Biochemist: The target is a GGDEF domain-containing protein from Pseudomonadota: MTSELRQLAGTDELTGLLNRRALDELVQQRHADGGNSAVVILLDVDRFQAIHDGHGHDAGDEVLVQVAQLLQRHLRRSDSIARYGGEEFLELLADGDLAGGRRLAESLRVALQRLDIALVGGKVLRVTASFGVAEGGTDALGWRTLLRAADAAMYQAK

The starting minibinder is: MLKFKVEELQPGVILITITDDDDPDKEIRVILVYDPEEYPDSFEDLIQEKKKNILNAVIEAEEEDQ

Computed backbone of the complex, before any changes:
């Protein structure tokens, strides 16, 4: 098993972004290095199930790929980004505060609204996402609490 | 006891501040940036749902640590 297989264990096969485990390890390392707080941007694609239901799994995958590419184009050099769940993305800001995270999230939301997602067969979709910008601790309990609070804030009932 | 403060900073942007009376130096701040057209429920209903969901999630996270 080569370094290529270790790389795949830390990356999402569909998008090429970091996976949840790899991002959690970066936060653990930050805490170990004395960084006691983190600012994150959490993104969840709105009505993603409706995309699957209306256009099929391949369309859903294409949406995720295009969203990932948009996020990478806006990624600051030292920030990290992961596909954290099925339709969830998380960006860890290397050196940011809550206000800066808010400004980036607003910019990403606007950029996503303007993105035309071309599907196989020529159809074009537009999607939106909800963004949570959260600040909290990097110790194990603090990180878990921050992520759960942010995820719960973003959750759409029904 | 957990306390929530919710402020609408502008349409589609809300700040939720979560504090604990038992640990007042501990604070979590979450800014939700969203498309208002994807949240058709009233602002008050949205806020009550978010408070409930966040409270449950934080309690679960602390119980897992014990």
């Amino acid at each position: 098993m080569t370094s290529e297989l270790r790389q795949l264990a830390g990356t999402d096969e569909l998008t090429g972004l970091l996976n949840r485990r790899a991002l959690d390890e970066l936060v653990q390392q930050r805490h170990a290095d004395g960084g006691n707080s983190a600012v994150v941007i959490l993104l969840d694609v709105d009505r993603f199930q409706a995309i699957h239901d209306g256009h099929g799994h391949d369309a859903g995958d294409e949406v995720l790929v295009q969203v990932a590419q948009l996020l990478q184009r806006h990624l600051r050099r030292s920030d990290s980004i992961a596909r954290y769940g099925g339709e969830e993305f998380l960006e860890l800001l290397a050196d940011g505060d809550l206000a800066g995270g808010r400004r980036l999230a607003e910019s990403l939301r606007v950029a996503l609204q303007r993105l035309d997602i071309a599907l196989v067969g020529g159809k074009v979709l537009r999607v939106t996402a909800s963004f949570g910008v959260a600040e909290g601790g990097t110790d194990a309990l603090g990180w878990r609490t921050l992520l759960r609070a942010a995820d719960a804030a973003m959750y759409q009932a029904k | 006891m957990l306390k929530f403060k919710v402020e609408e900073l502008q349409p589609g942007v809300i700040l939720i501040t979560i504090t604990d009376d038992d640990d007042p130096d501990k604070e979590i701040r979450v800014i939700l940036v969203y498309d208002p057209e994807e949240y058709p429920d009233s602002f008050e209903d949205l806020i009550q749902e978010k408070k409930k969901n966040i409270l449950n999630a934080v309690i679960e996270a602390e119980e897992e640590d014990q």

Structural biologist: Every structure and effect on binding described here comes from computation, not experiment.

Biochemist: What does mutating isoleucine 54 to valine, in the binder's helix, do?

Structural biologist: The candidate is predicted to bind more tightly and becomes the template, the design that further mutations build on. Valine keeps isoleucine's contacts with the target's Ala149, Ala152 and Ala153, and binder Val30 now reaches Ala149 too. A shorter side chain may let the binder settle closer against these small alanines.

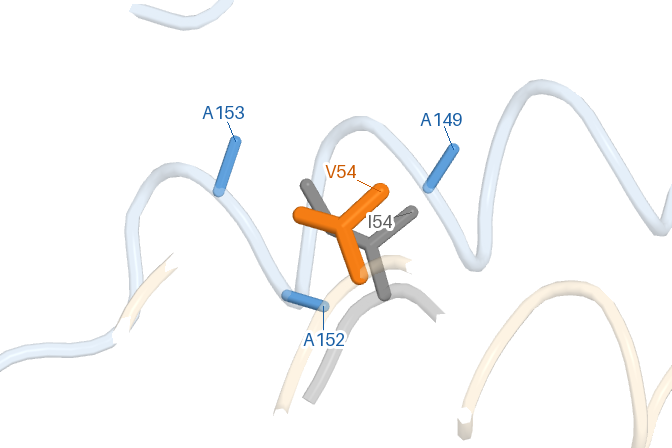
Isoleucine 54 to valine, with the old side chain gray, the new one orange, and target Ala149, Ala152 and Ala153 blue. In every panel, a dashed line is a polar contact in that particular model; the text goes by what most predictions agree on, which may be fewer bonds.

Biochemist: And isoleucine 31 to leucine, in the third strand?

Structural biologist: The modelled interface deteriorates, so isoleucine stays. It rests against the target's Leu98 and Arg102 and forms a backbone hydrogen bond with Val133. The leucine candidate cannot be placed reliably, which leaves the cause unclear.

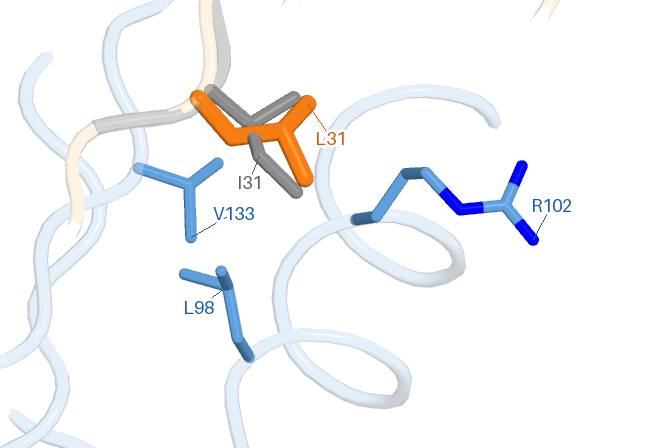
Isoleucine 31 to leucine, with target Leu98, Arg102 and Val133.

Biochemist: What about tyrosine 34 to glutamate, in a loop?

Structural biologist: This candidate is predicted to bind more weakly. Tyrosine only grazes the target's Arg109 and Ser130, and glutamate only grazes Gln156. Elsewhere, binder Leu9, Val30 and Tyr39 lose their packing against target Arg102, Ala149 and Gln156 respectively, which suggests an indirect effect on how the binder sits.

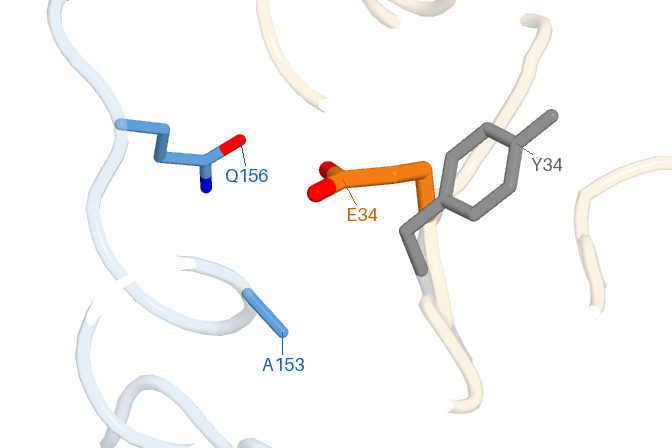
Tyrosine 34 to glutamate, with target Ala153 and Gln156 and the old binder laid onto the new pose.

Biochemist: And tyrosine 34 to phenylalanine?

Structural biologist: The modelled interface deteriorates sharply, and tyrosine is kept. Only a hydroxyl is removed, yet no dependable binding arrangement emerges. Both ring and hydroxyl may help shape the loop, but tyrosine's faint target contacts do not explain the result.

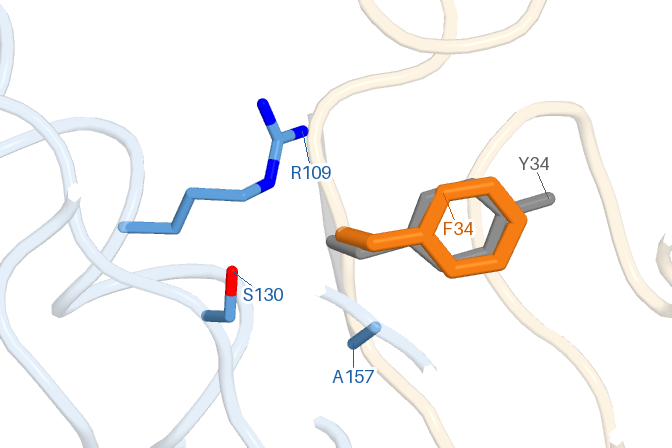
Tyrosine 34 to phenylalanine, with target Arg109, Ser130 and Ala157.

Biochemist: How does valine 6 to alanine, in the first strand, fare?

Structural biologist: It is predicted to bind much more tightly and becomes the template. Neither residue has a consistent target contact, and binder Leu9 and Val30 actually lose contact with target Arg102 and Ala149 respectively. The contacts do not account for the gain; the smaller side chain might adjust the binder's own packing.

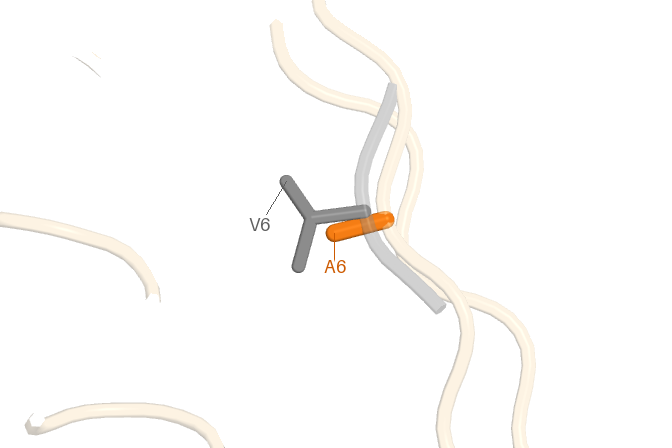
Valine 6 to alanine, with no target residue near enough to show.

Biochemist: What happens with isoleucine 28 to methionine, in the third strand?

Structural biologist: Predicted binding is about the same, so the template stands. Both hydrophobic side chains lie against target Thr145. A new contact between binder Asp35 and target Thr128 brings no evident benefit.

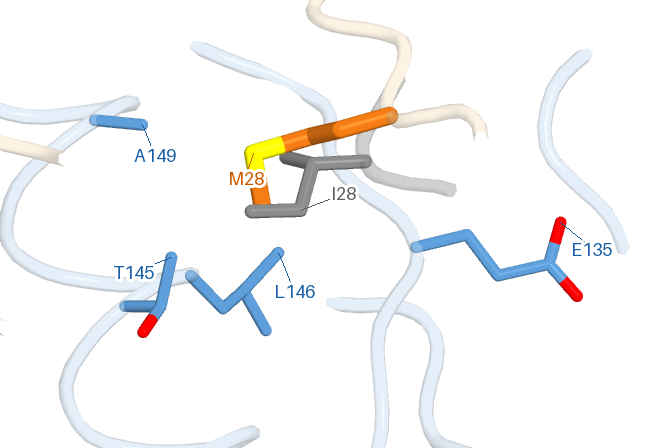
Isoleucine 28 to methionine, with target Glu135, Thr145, Leu146 and Ala149.

Biochemist: And glutamine 10 to tryptophan, in the first strand?

Structural biologist: The modelled interface is no better or worse, and glutamine stays. Its hydrogen bond to target Arg102 gives way to tryptophan's packing against that arginine and a hydrogen bond to target Glu106. Meanwhile, binder Ile28 loses target Thr145, so gains and losses may cancel.

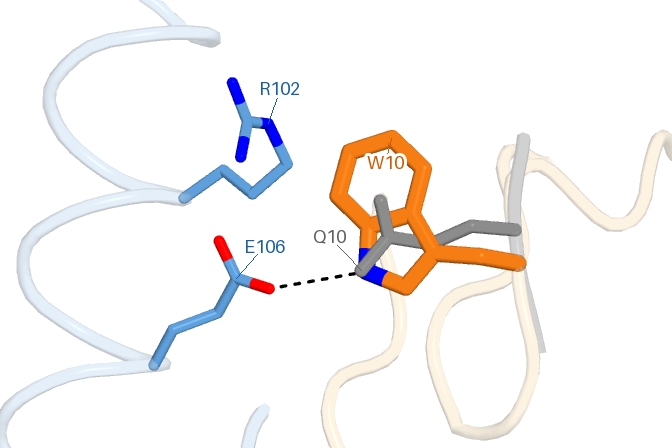
Glutamine 10 to tryptophan, with target Arg102 and Glu106.

Biochemist: What does arginine 29 to asparagine do in the third strand?

Structural biologist: It leaves predicted binding essentially unchanged and is not adopted. The salt bridge to target Glu135 disappears, while the backbone hydrogen bond to that residue and the contact with target Leu98 survive. The charge pair therefore looks dispensable.

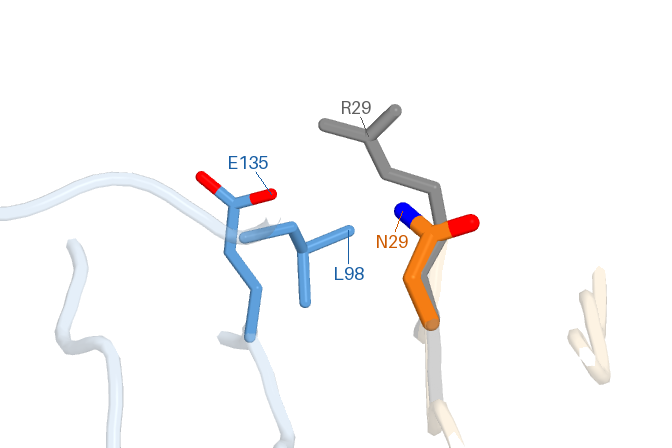
Arginine 29 to asparagine, with target Leu98 and Glu135.

Biochemist: And arginine 29 to histidine?

Structural biologist: Again the prediction is level, and the template stays. Histidine also gives up the salt bridge while touching target Leu98 and holding the backbone bond to Glu135. Strands pair through main-chain atoms, which may explain why such different side chains serve.

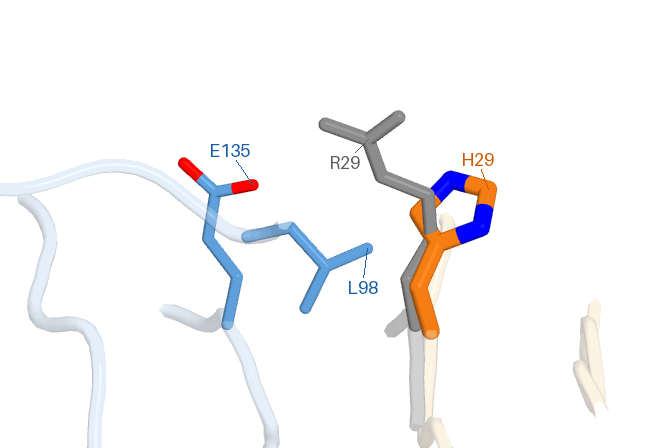
Arginine 29 to histidine, with target Leu98 and Glu135.

Biochemist: What about glutamate 27 to asparagine, in the loop before that strand?

Structural biologist: Predicted binding hardly moves, so glutamate remains. Either residue just brushes the target's Glu135 and Gly136. Binder Ile28 gains a contact with target Leu146, and binder Tyr39 a hydrogen bond to target Gln156, without a clear payoff.

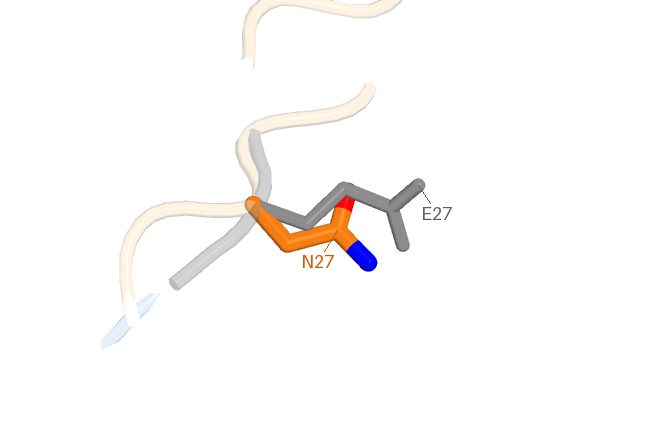
Glutamate 27 to asparagine, with no target residue near enough to show.

Biochemist: How does leucine 32 to arginine, in the third strand, turn out?

Structural biologist: The candidate is predicted to bind far more weakly and is dropped. Leucine nestles against the target's Ala153 and Met154. Arginine keeps those contacts and adds a hydrogen bond to target Gln156, but burying a charge on a nonpolar patch probably costs more than that bond repays.

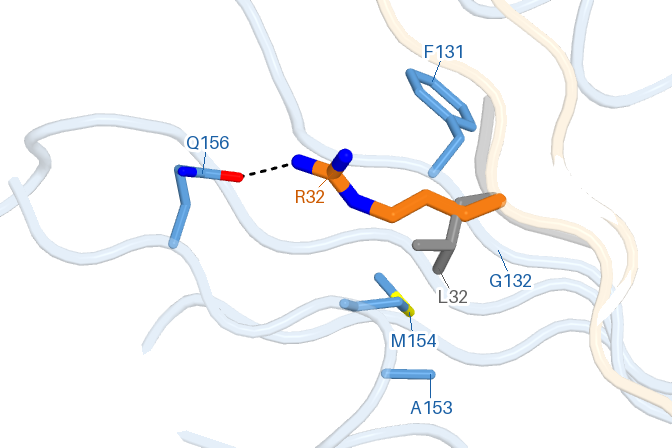
Leucine 32 to arginine, with target Phe131, Gly132, Ala153, Met154 and Gln156.

Biochemist: And glutamate 27 to isoleucine?

Structural biologist: The modelled interface deteriorates greatly, so the template is kept. Glutamate only skims target Glu135 and Gly136, and the candidate has no trustworthy placement to compare. Since asparagine is tolerated, losing the charge is an unlikely cause; a hydrophobic, beta-branched residue may suit this loop poorly.

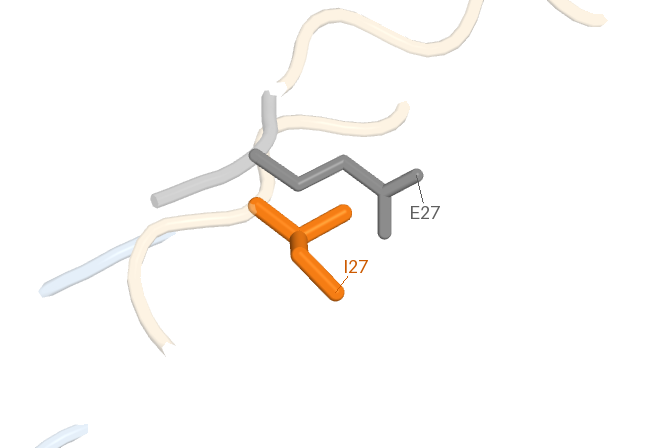
Glutamate 27 to isoleucine, with no target residue close enough to draw.

Biochemist: What does isoleucine 31 to leucine do now that the template carries Ala6?

Structural biologist: This time predicted binding holds steady, though leucine is not adopted. It keeps the contact with target Arg102 and the backbone bond to Val133, but loses Leu98. Binder Ile28, Arg29 and Tyr39 gain interactions with target Leu146, Glu135 and Gln156 respectively, while binder Asp35 loses a hydrogen bond to target Gln113 and binder Glu38 a salt bridge to target Arg47. A mutation's effect evidently can depend on the rest of the binder.

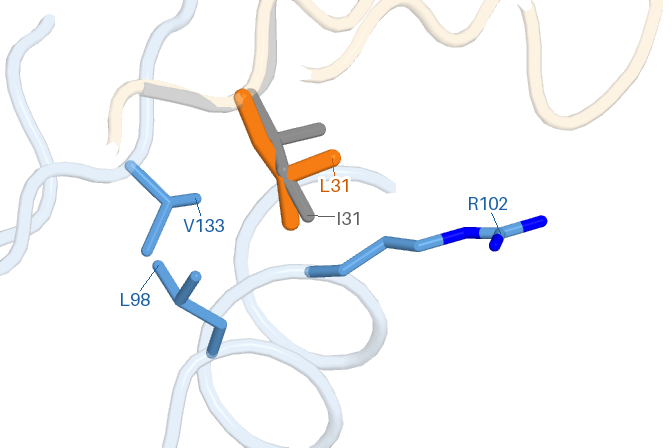
Isoleucine 31 to leucine, beside target Leu98, Arg102 and Val133.

Biochemist: And alanine 61 to valine, in the helix?

Structural biologist: There is little predicted difference, and alanine stays. Both touch the target's Arg144, Thr145 and Arg148. A hydrogen bond from the binder's backbone to Arg144 goes, perhaps offset by binder Ile28 reaching target Leu146.

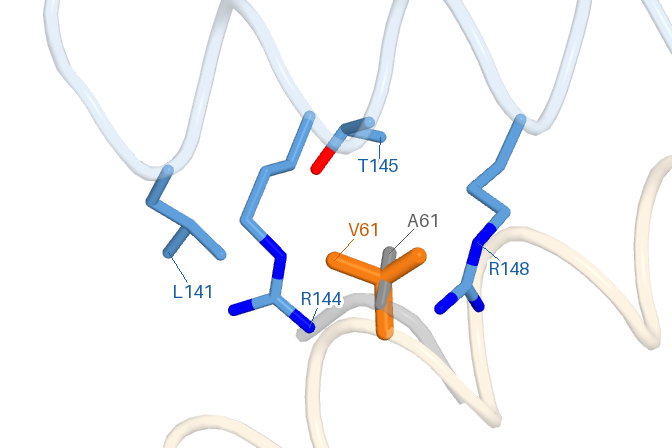
Alanine 61 to valine, with target Leu141, Arg144, Thr145 and Arg148.

Biochemist: What about valine 33 to isoleucine, in the third strand?

Structural biologist: The modelled interface improves, making this the template. Like valine, isoleucine meets the target's Ala105 and Glu106 and pairs its backbone with Phe131. Binder Ile28 gains target Leu146, while binder Asp35 loses its bond to target Gln113. Both shifts also occur in neutral candidates, so the likelier explanation is that the extra carbon fills the space better while preserving the beta branching that strands favor.

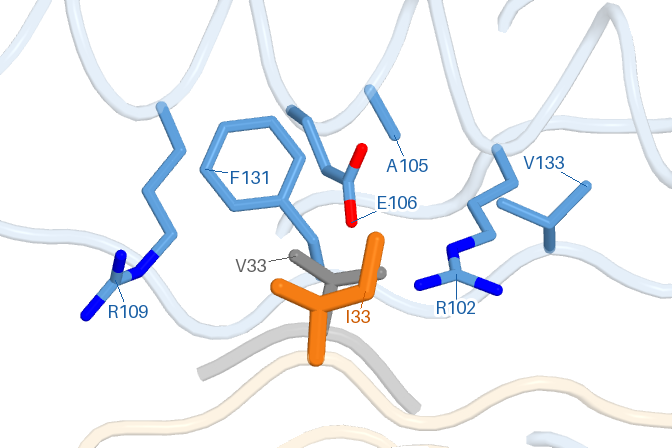
Valine 33 to isoleucine, with target Arg102, Ala105, Glu106, Arg109, Phe131 and Val133.

Biochemist: And valine 13 to phenylalanine, in the second strand?

Structural biologist: Binding is predicted to be comparable, so valine is retained. The ring keeps valine's contact with target Arg102 and extends to Glu106. However, binder Ile33 trades target Ala105 and Glu106 for packing against Phe131, so the added bulk seems merely to redistribute contacts.

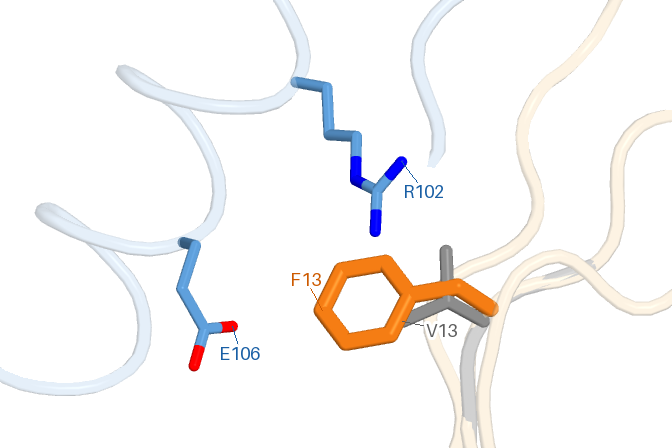
Valine 13 to phenylalanine, with target Arg102 and Glu106.

Biochemist: What comes of valine 58 to glycine, in the helix?

Structural biologist: This candidate is predicted to bind much more weakly and is set aside. Valine covers target Thr145 and Ala149, whereas glycine makes no lasting contact. The binder shifts: its Arg29 loses both the backbone bond and the salt bridge to target Glu135, and its Val13 leaves target Arg102. New contacts, from binder Ile16 and Val30 to target Ala153 and from binder Ile33 to target Arg102, do not compensate. Glycine probably removes a hydrophobic support and loosens the helix.

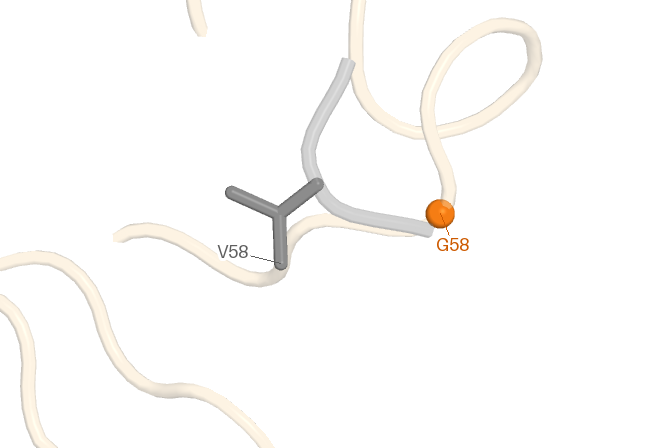
Valine 58 to glycine, with the old binder laid onto the new pose and no target residue near enough to show.

Biochemist: And arginine 29 to tyrosine?

Structural biologist: The modelled interface is about as good as before, and arginine stays. Tyrosine lies against target Glu135 instead of forming a salt bridge, keeping the backbone bond and the contact with target Leu98. This again suggests that the backbone matters more here than the charge.

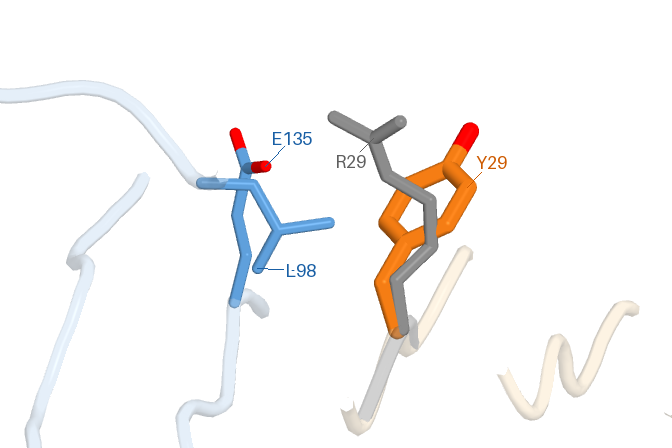
Arginine 29 to tyrosine, with target Leu98 and Glu135.

Biochemist: What about glutamate 27 to arginine?

Structural biologist: Predicted binding stays much the same, and the template is unchanged. A glancing contact becomes a salt bridge with target Glu135, against which binder Arg29 now also packs. Competition from water may leave such a charge pair with little net value.

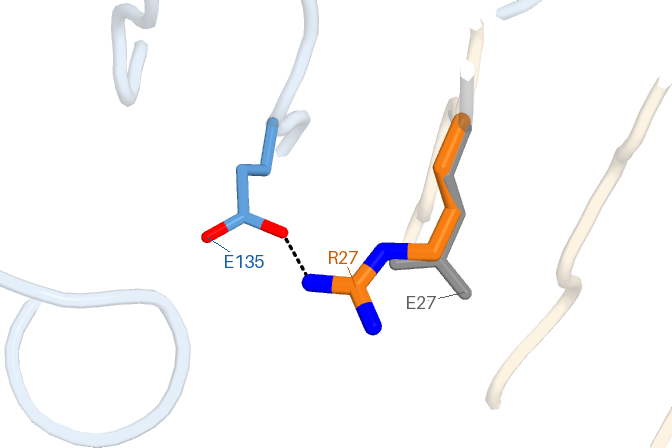
Glutamate 27 to arginine, with target Glu135.

Biochemist: Which design comes out best overall?

Structural biologist: The one combining valine 6 to alanine, valine 33 to isoleucine and isoleucine 54 to valine. It is predicted to bind far more tightly than the starting design, with a confidently modelled interface: MLKFKAEELQPGVILITITDDDDPDKEIRVILIYDPEEYPDSFEDLIQEKKKNVLNAVIEAEEEDQ

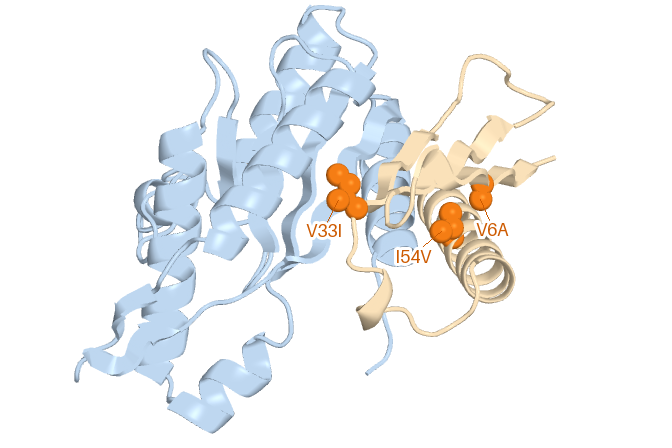
The whole final complex, with the target pale blue, the binder pale orange and the side chains that differ from the start as orange spheres.

Biochemist: So what does this target want from a binder?

Structural biologist: The predictions favor a strand whose positions 29, 31 and 33 pair through the backbone with the target's Glu135, Val133 and Phe131. Position 29 accepts varied side chains, while hydrophobic ones suit its neighbors: isoleucine at 28, 31 and 33, and leucine at 32 against target Ala153 and Met154.

Alongside that strand, they favor a helix with compact nonpolar side chains, valines at 54 and 58, over the target's Thr145 and nearby alanines. Binder Lys50 hydrogen-bonds to the target's backbone, and binder Glu64 and Asp65 pair with target Arg148 and Arg144, though no mutation tests these positions. Alanine at 6 and tyrosine at 34 are preferred despite little or no target contact.

The predictions argue against arginine at 32, glycine at 58, isoleucine at 27, and glutamate or phenylalanine at 34. Larger aromatics at 10 or 13 and an extra salt bridge to target Glu135 offer no predicted advantage.